Designing a minibinder against a hemerythrin domain-containing protein

The target is a hemerythrin domain-containing protein from Bacillota, or possibly just one domain of it.

Target sequence: MDVLQEIKKEHDEFRTLIKKIEDAKGSQKKELFEELYAKLIGHHESEEHVLFTDVKRKSDEKGKDVVMEMIEEHSLAAYQFSVIQKTAIDNETWDAKFSVLKEVLTHHMDEEESELFKQAKKVLDKEE

The site is a helical surface with an acidic stretch (Asp65, Glu69, Glu72), a largely nonpolar patch (Leu76, Tyr79, Ala96, Val100) and a basic Lys86.

The starting binder has 81 residues: SEEESPELRDRLLEDAEEIIEEMIEFIEQEDADPYEASMRFPRKTGDDDLRGYIGGFRGMDKEEVKERLNRRVKILRKLRS

Here is the predicted structure of the unmutated complex.
Amino acid sequence: MDVLQEIKKEHDEFRTLIKKIEDAKGSQKKELFEELYAKLIGHHESEEHVLFTDVKRKSDEKGKDVVMEMIEEHSLAAYQFSVIQKTAIDNETWDAKFSVLKEVLTHHMDEEESELFKQAKKVLDKEE
Amino acid sequence: SEEESPELRDRLLEDAEEIIEEMIEFIEQEDADPYEASMRFPRKTGDDDLRGYIGGFRGMDKEEVKERLNRRVKILRKLRS
């Protein structure tokens, strides 16, 4: 299923970018953070518009519940992005706020690659 | 070392969980439209940075909002464990 392989590839790029942000300082850290934001917003919108809609529609109650959890995780990530964007890069709380975002995103990507992919393979055609 | 702020991270997660739980109780007690309730929610926890955790519900009924808020609490609890 090519769409799932592409999602996994993008997730691995996000994992790499998250590590780069953790190691960076100053303006480079801010630039990398804005790159992560721009890419994740598009990634999440694409998932919700296409993949999650199809899986939710075609799944039983368990699969619908998995999709609903994925959507809430997207919402939590979006909120945490906004909190970090309002925080000056040299503020002593910035790294802790980013650590929260990292936990949300890592949990989300891990659960998507296990539980949601399993549901997608079960209910979607292999060409989708 | 790399845990220079694990206490702050955990407090941030706890604060988010707490405001969501308080919003659930507020919606139940006020029996009000959740979107209007989120705009009137008491300011004792009302840091504008925390409002995002209880928002995004325009046009949803009370039971749907409570379900979504409860999912957020469960997710946040997993992250703290």

All structures and outcomes here are computed, and none has been checked by experiment. Each candidate changes several binder residues in the running best, initially the starting design, and is compared with it. Residues belong to the binder unless marked as the target's.

1. With isoleucine in place of Leu50, lysine in place of Arg71 and histidine in place of Arg72, predicted affinity decreases sharply. No reliable complex emerges. The original arginines, on helix 4, form salt bridges with target Asp65 and Glu72. Lysine is shorter and histidine mostly uncharged, so both may suit this acidic stretch less well.

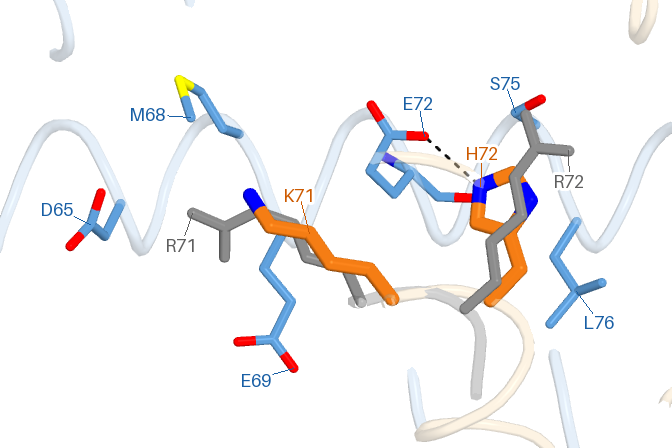
Histidine in place of Arg72 and lysine in place of Arg71 near target Asp65 and Glu72, with old side chains gray, new ones orange and target residues blue. Here and below, any dashes link polar atoms that lie close in one sampled model; the text goes by what most predictions agree on, which may be fewer bonds.

2. Alanine in place of Leu13, glutamate in place of Asp49, glutamate in place of Arg72 and lysine in place of Leu79 are predicted to be very damaging together. The binder cannot be placed with confidence. Plausibly, alanine leaves a gap at target Val100, lysine fits poorly where leucine met target Val104, and the new Glu72 repels the target's Glu72.

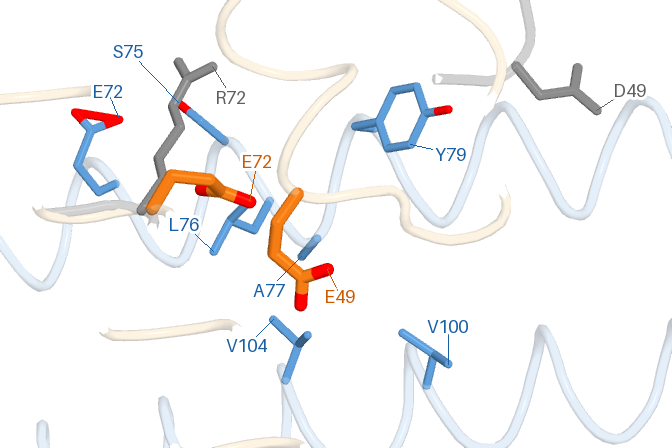
Glutamate in place of Arg72 and Asp49, overlaid on the earlier pose, with target Glu72, Leu76 and Tyr79.

3. This candidate has alanine in place of Gly52, asparagine in place of Arg72 and glutamine in place of Ile75, and it greatly underperforms in silico. Its position on the target is uncertain. It gives up a salt bridging arginine and an isoleucine that lay against target Glu69, Glu72, Glu73 and Leu76, which may weaken helix 4's hold.

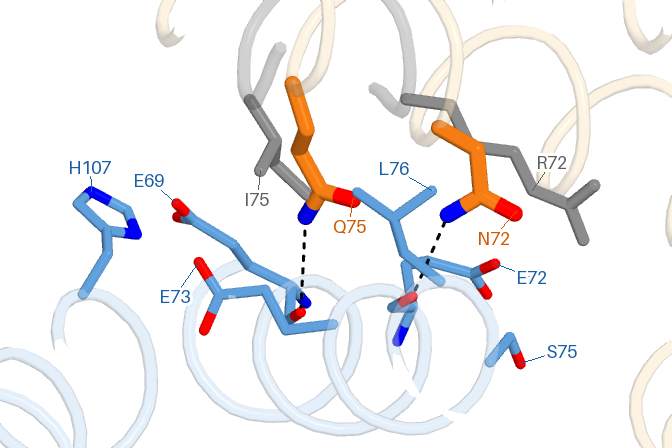
Glutamine in place of Ile75 and asparagine in place of Arg72, with target Glu72, Glu73 and Leu76.

4. Given alanine in place of Glu4, proline in place of both Leu8 and Leu13, and lysine in place of Arg71, predicted binding is severely reduced. No dependable pose results. Proline lacks the backbone hydrogen that helices need, so it probably distorts helix 1, where these leucines covered target Thr93, Ala96 and Val100.

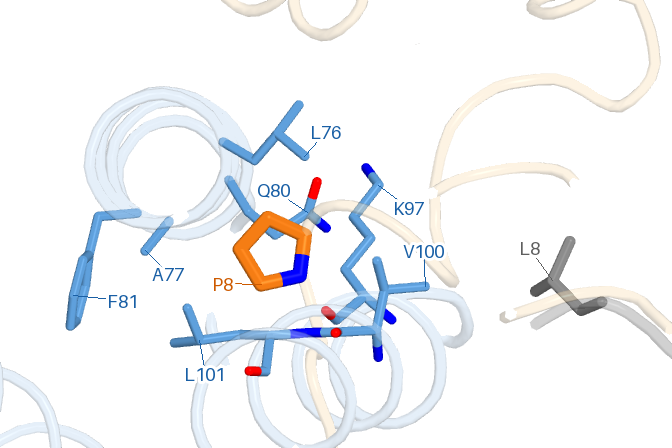
Proline in place of Leu8, overlaid on the earlier pose, with target Gln80, Lys97 and Val100.

5. Tyrosine in place of Arg9, valine in place of Asp49, phenylalanine in place of Tyr53 and histidine in place of Lys78 make predicted affinity decrease steeply. Salt bridges to target Glu103, Lys86 and Glu69 disappear. Phenylalanine, lacking a hydroxyl, loses the hydrogen bond to target Gln80 and only grazes target Tyr79. The polar losses probably add up.

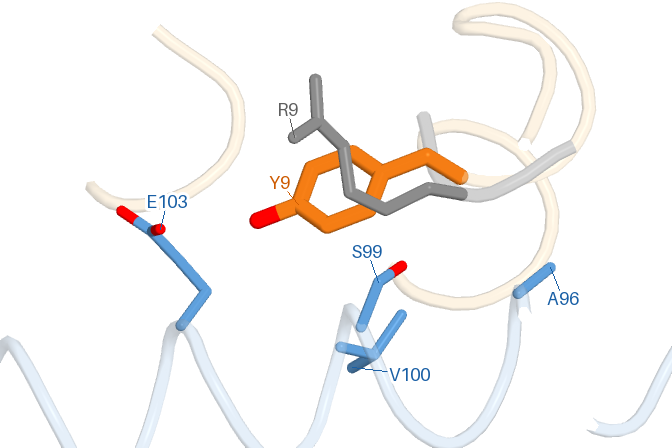
Tyrosine in place of Arg9, with target Ser99, Val100 and Glu103.

6. The combination of threonine in place of Arg9, glutamate in place of Asp48 and lysine in place of Arg68 is predicted to be advantageous, and becomes the running best. Thr9 still rests on target Ser99 and Val100 but loses the salt bridge to target Glu103. Lys68 preserves the pairing with target Glu72, and Glu48 makes no lasting contact. These contacts do not explain the gain.

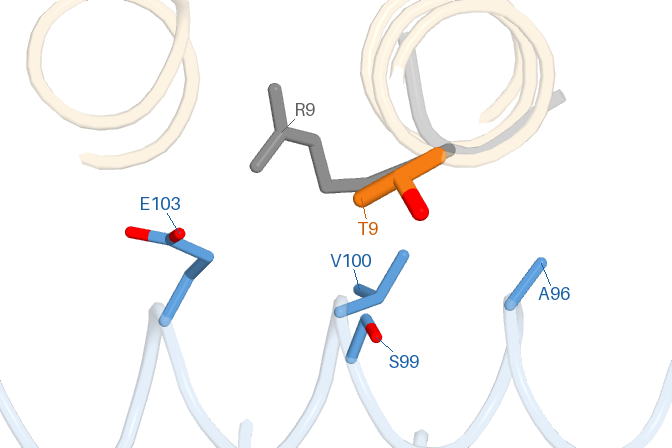
Threonine in place of Arg9, with target Ser99, Val100 and Glu103.

7. With glutamate in place of Leu8, lysine in place of Thr9, isoleucine in place of Arg71 and glutamine in place of Arg72, predicted binding is essentially unchanged, and candidate 6 remains the running best. Helix 4 loses salt bridges to target Asp65 and Glu72, and Glu8 only brushes target Ala96. In possible compensation, Lys9 pairs with target Glu103 and Gln72 hydrogen bonds to target Glu72.

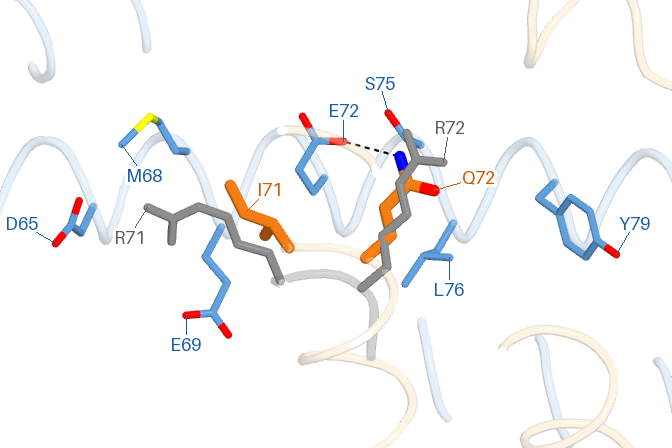
Glutamine in place of Arg72 and isoleucine in place of Arg71, with target Asp65, Met68 and Glu72.

8. Next come aspartate in place of Glu4, glutamate in place of Arg72 and proline in place of Leu79, which underperform badly in silico. The binder shifts, and its Glu72 sits close to the like charge of target Glu72. Pro79 abandons the leucine's contacts with target Glu103, Val104 and His107. Repulsion and lost packing are both likely costs.

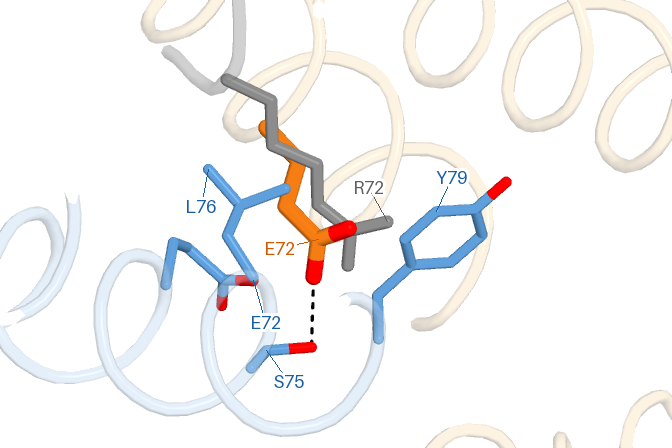
Glutamate in place of Arg72, with target Glu72, Ser75 and Leu76.

9. Arginine in place of Lys68, lysine in place of Arg71 and leucine in place of Arg72 leave predicted binding greatly reduced, with no trustworthy pose. Arg68 paired with target Glu72 in the starting design, so suspicion falls more on the other changes. Leucine can offer that acid neither charge nor a hydrogen bond.

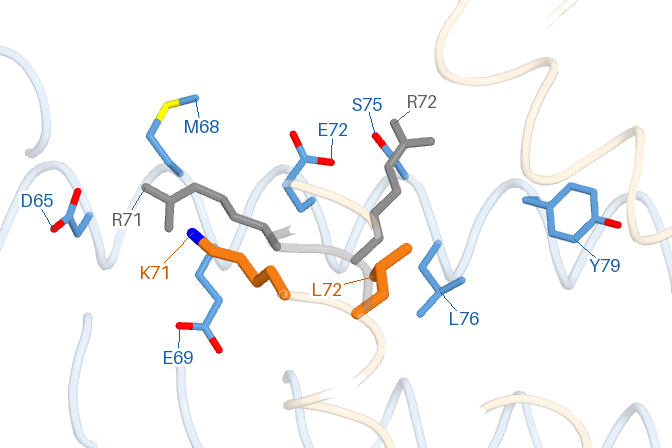
Lysine in place of Arg71 and leucine in place of Arg72, with target Asp65, Glu72 and Leu76.

10. For tyrosine in place of Thr9, methionine in place of Asp49 and tryptophan in place of Arg71, predicted affinity decreases dramatically. The complex is too uncertain to read. All the replacements are bulky and may crowd the interface, and tryptophan cannot form Arg71's salt bridge to target Asp65.

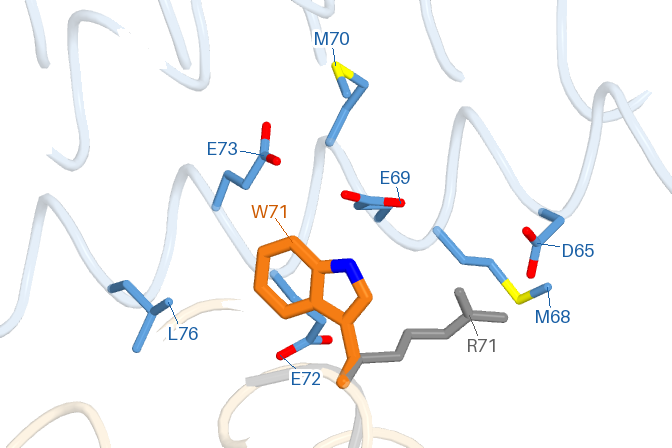
Tryptophan in place of Arg71, overlaid on the earlier pose, with target Asp65, Met68 and Glu72.

11. A candidate with glutamate in place of Leu8, arginine in place of Thr9, histidine in place of Gly52 and isoleucine in place of Arg72 heavily underperforms in silico. Arg9 regains target Glu103, but the binder moves: Glu8 leaves target Thr93, and His52 finds no steady partner. Ile72 touches target Glu72 without any polar bond, which may be part of the cost.

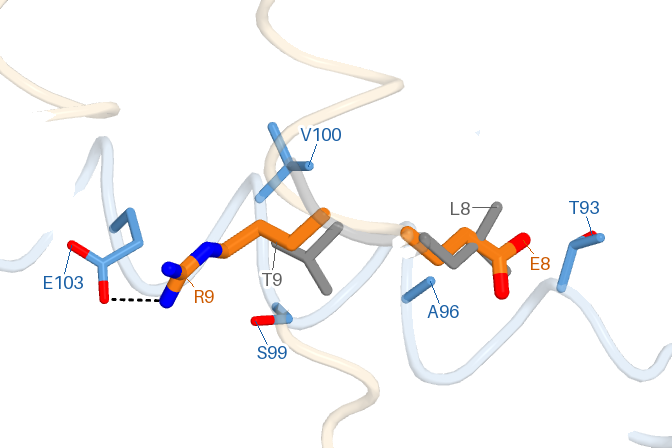
Arginine in place of Thr9 and glutamate in place of Leu8, with target Thr93, Ala96 and Glu103.

12. With leucine in place of Ser5, proline in place of Asp49, glutamate in place of Gly52 and threonine in place of Ile75, predicted binding is improved, giving a new running best. The pose shifts. On helix 1, Leu5 reaches target Asp95 and Ala96, which serine did not. On helix 3, Pro49 nestles against target Tyr79, Ser82, Val83 and Lys86, far more than aspartate touched, and Glu52 hydrogen bonds to target Ser82. This broader coverage seems to outweigh Thr75's lighter contact and the loss of Tyr53's bond to target Gln80.

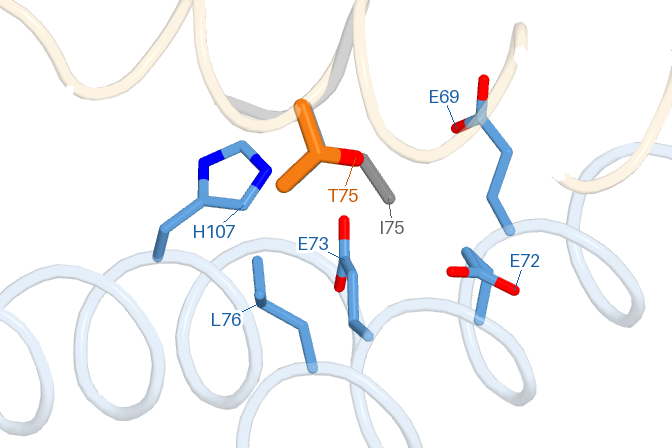
Threonine in place of Ile75, with target Glu73, Leu76 and His107.

13. Glutamine in place of Leu8, leucine in place of Arg51 and glutamine in place of Arg72 are predicted to be strongly damaging. Gln8 loses target Thr93, and Leu51 scarcely reaches target Tyr79. Gln72 trades the salt bridge with target Glu72 for a hydrogen bond and loses target Ser75. Similar losses were tolerated in candidate 7, so the size of the drop is unexplained.

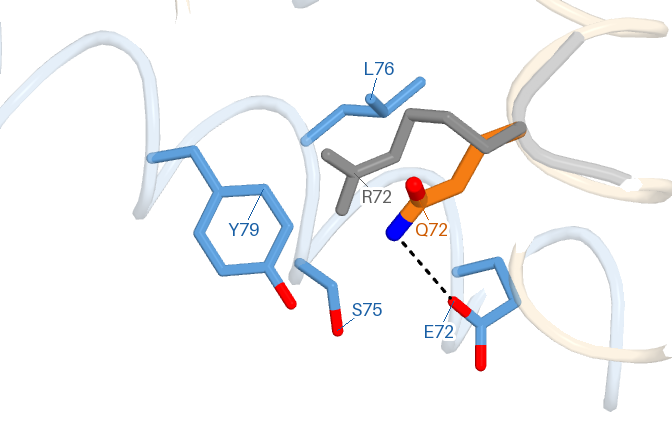
Glutamine in place of Arg72, with target Glu72, Ser75 and Leu76.

14. With serine in place of Leu12, glutamine in place of Glu52, glutamate in place of Arg71 and glutamine in place of Arg72, predicted affinity decreases drastically. No convincing pose is found. Serine is probably too small and polar to cover target Ala96, Lys97 and Val100, while Glu71 would bring negative charge toward target Asp65.

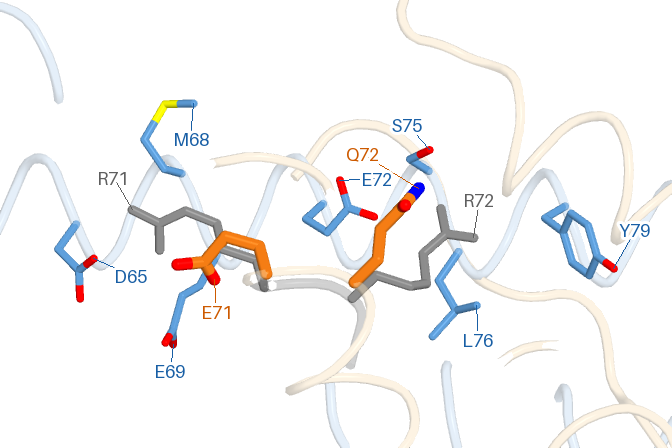
Glutamine in place of Arg72 and glutamate in place of Arg71, overlaid on the earlier pose, with target Asp65 and Glu72.

15. Valine in place of Leu12, methionine in place of Leu13 and tyrosine in place of Arg71 underperform by a wide margin in silico. Tyr71 hydrogen bonds to target Asp65 and lies along the acidic stretch, though without a salt bridge. Val12 and Met13 both leave target Val100, and Thr9 loses target Ser99, suggesting that helix 1 has slipped from its seat.

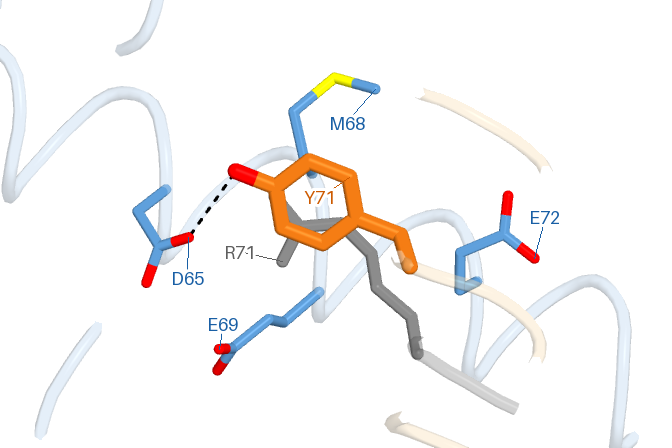
Tyrosine in place of Arg71, with target Asp65, Met68, Glu69 and Glu72.

16. Predicted affinity increases with leucine in place of Ala16, glycine in place of Ser38 and glutamine in place of Arg72, and this becomes the running best. Leu16 extends from helix 1 to the ring of target Tyr79, which alanine did not reach. Gly38, on helix 2, stays off the target. Gln72 loses the salt bridge but hydrogen bonds to target Ser75 and the backbone of target Glu72. Since glutamine here also appears in poorer candidates, the added nonpolar contact is a plausible, unproven source of the gain.

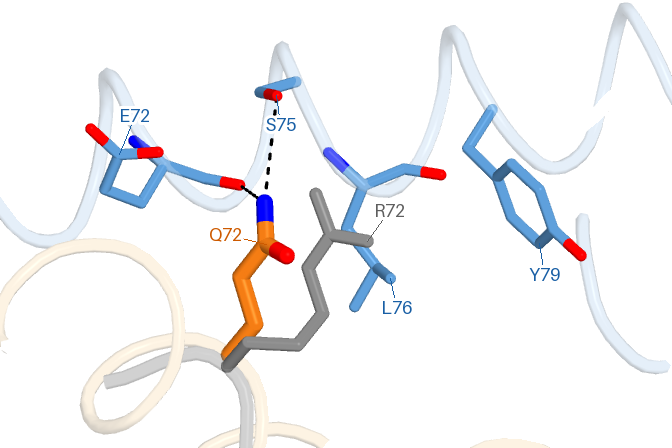
Glutamine in place of Arg72, with target Glu72, Ser75, Leu76 and Tyr79.

17. With tryptophan in place of Thr9, glycine in place of Lys68 and glutamine in place of Arg71, predicted binding is sharply reduced. No credible complex forms. The changes remove the charges that paired with target Glu72 and Asp65, and tryptophan may be too large where threonine hydrogen bonded to target Ser99.

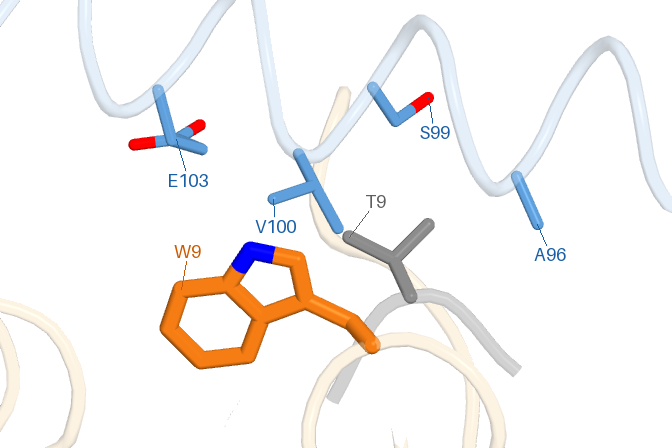
Tryptophan in place of Thr9, with target Ala96, Ser99 and Val100.

The best design overall is candidate 16, which also carries the changes from candidates 6 and 12. It far outperforms the starting design in silico, and its interface is predicted with confidence.

Final sequence: SEEELPELTDRLLEDLEEIIEEMIEFIEQEDADPYEAGMRFPRKTGDEPLREYIGGFRGMDKEEVKEKLNRQVKTLRKLRS

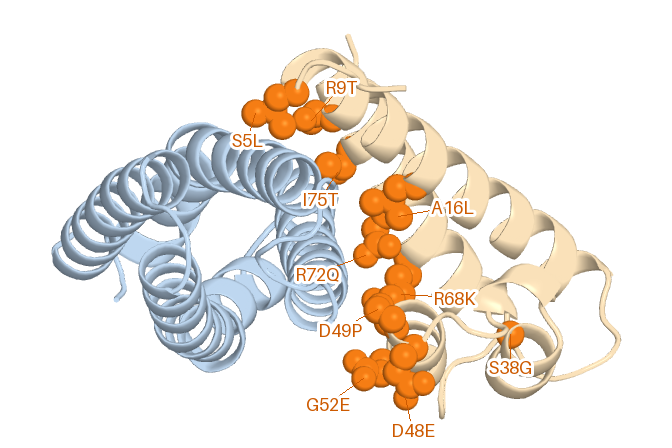
The final complex, with the target pale blue, the binder pale orange and side chains that differ from the start as orange spheres.

Because changes always came in groups, what this target wants must be inferred. The predictions favor leucines at binder positions 5, 8, 12 and 13 over target Ala96 and Val100, with a compact threonine at 9 beside target Ser99. They also favor Leu16, Leu50 and Tyr53 around target Tyr79, Pro49 and Glu52 by target Ser82 and Lys86, and Leu79 against target Val104 and His107.

Along the acidic stretch, they favor positive charges at binder positions 68, 71 and 78, facing target Glu72, Asp65 and Glu69, although losing Arg71 was tolerated once. Position 72 suits a long hydrogen bond donor, either arginine or, in the right setting, glutamine. The predictions argue against acids at 71 or 72, aromatic rings at 9, smaller residues at 12, and proline in place of the leucines at 8, 13 or 79.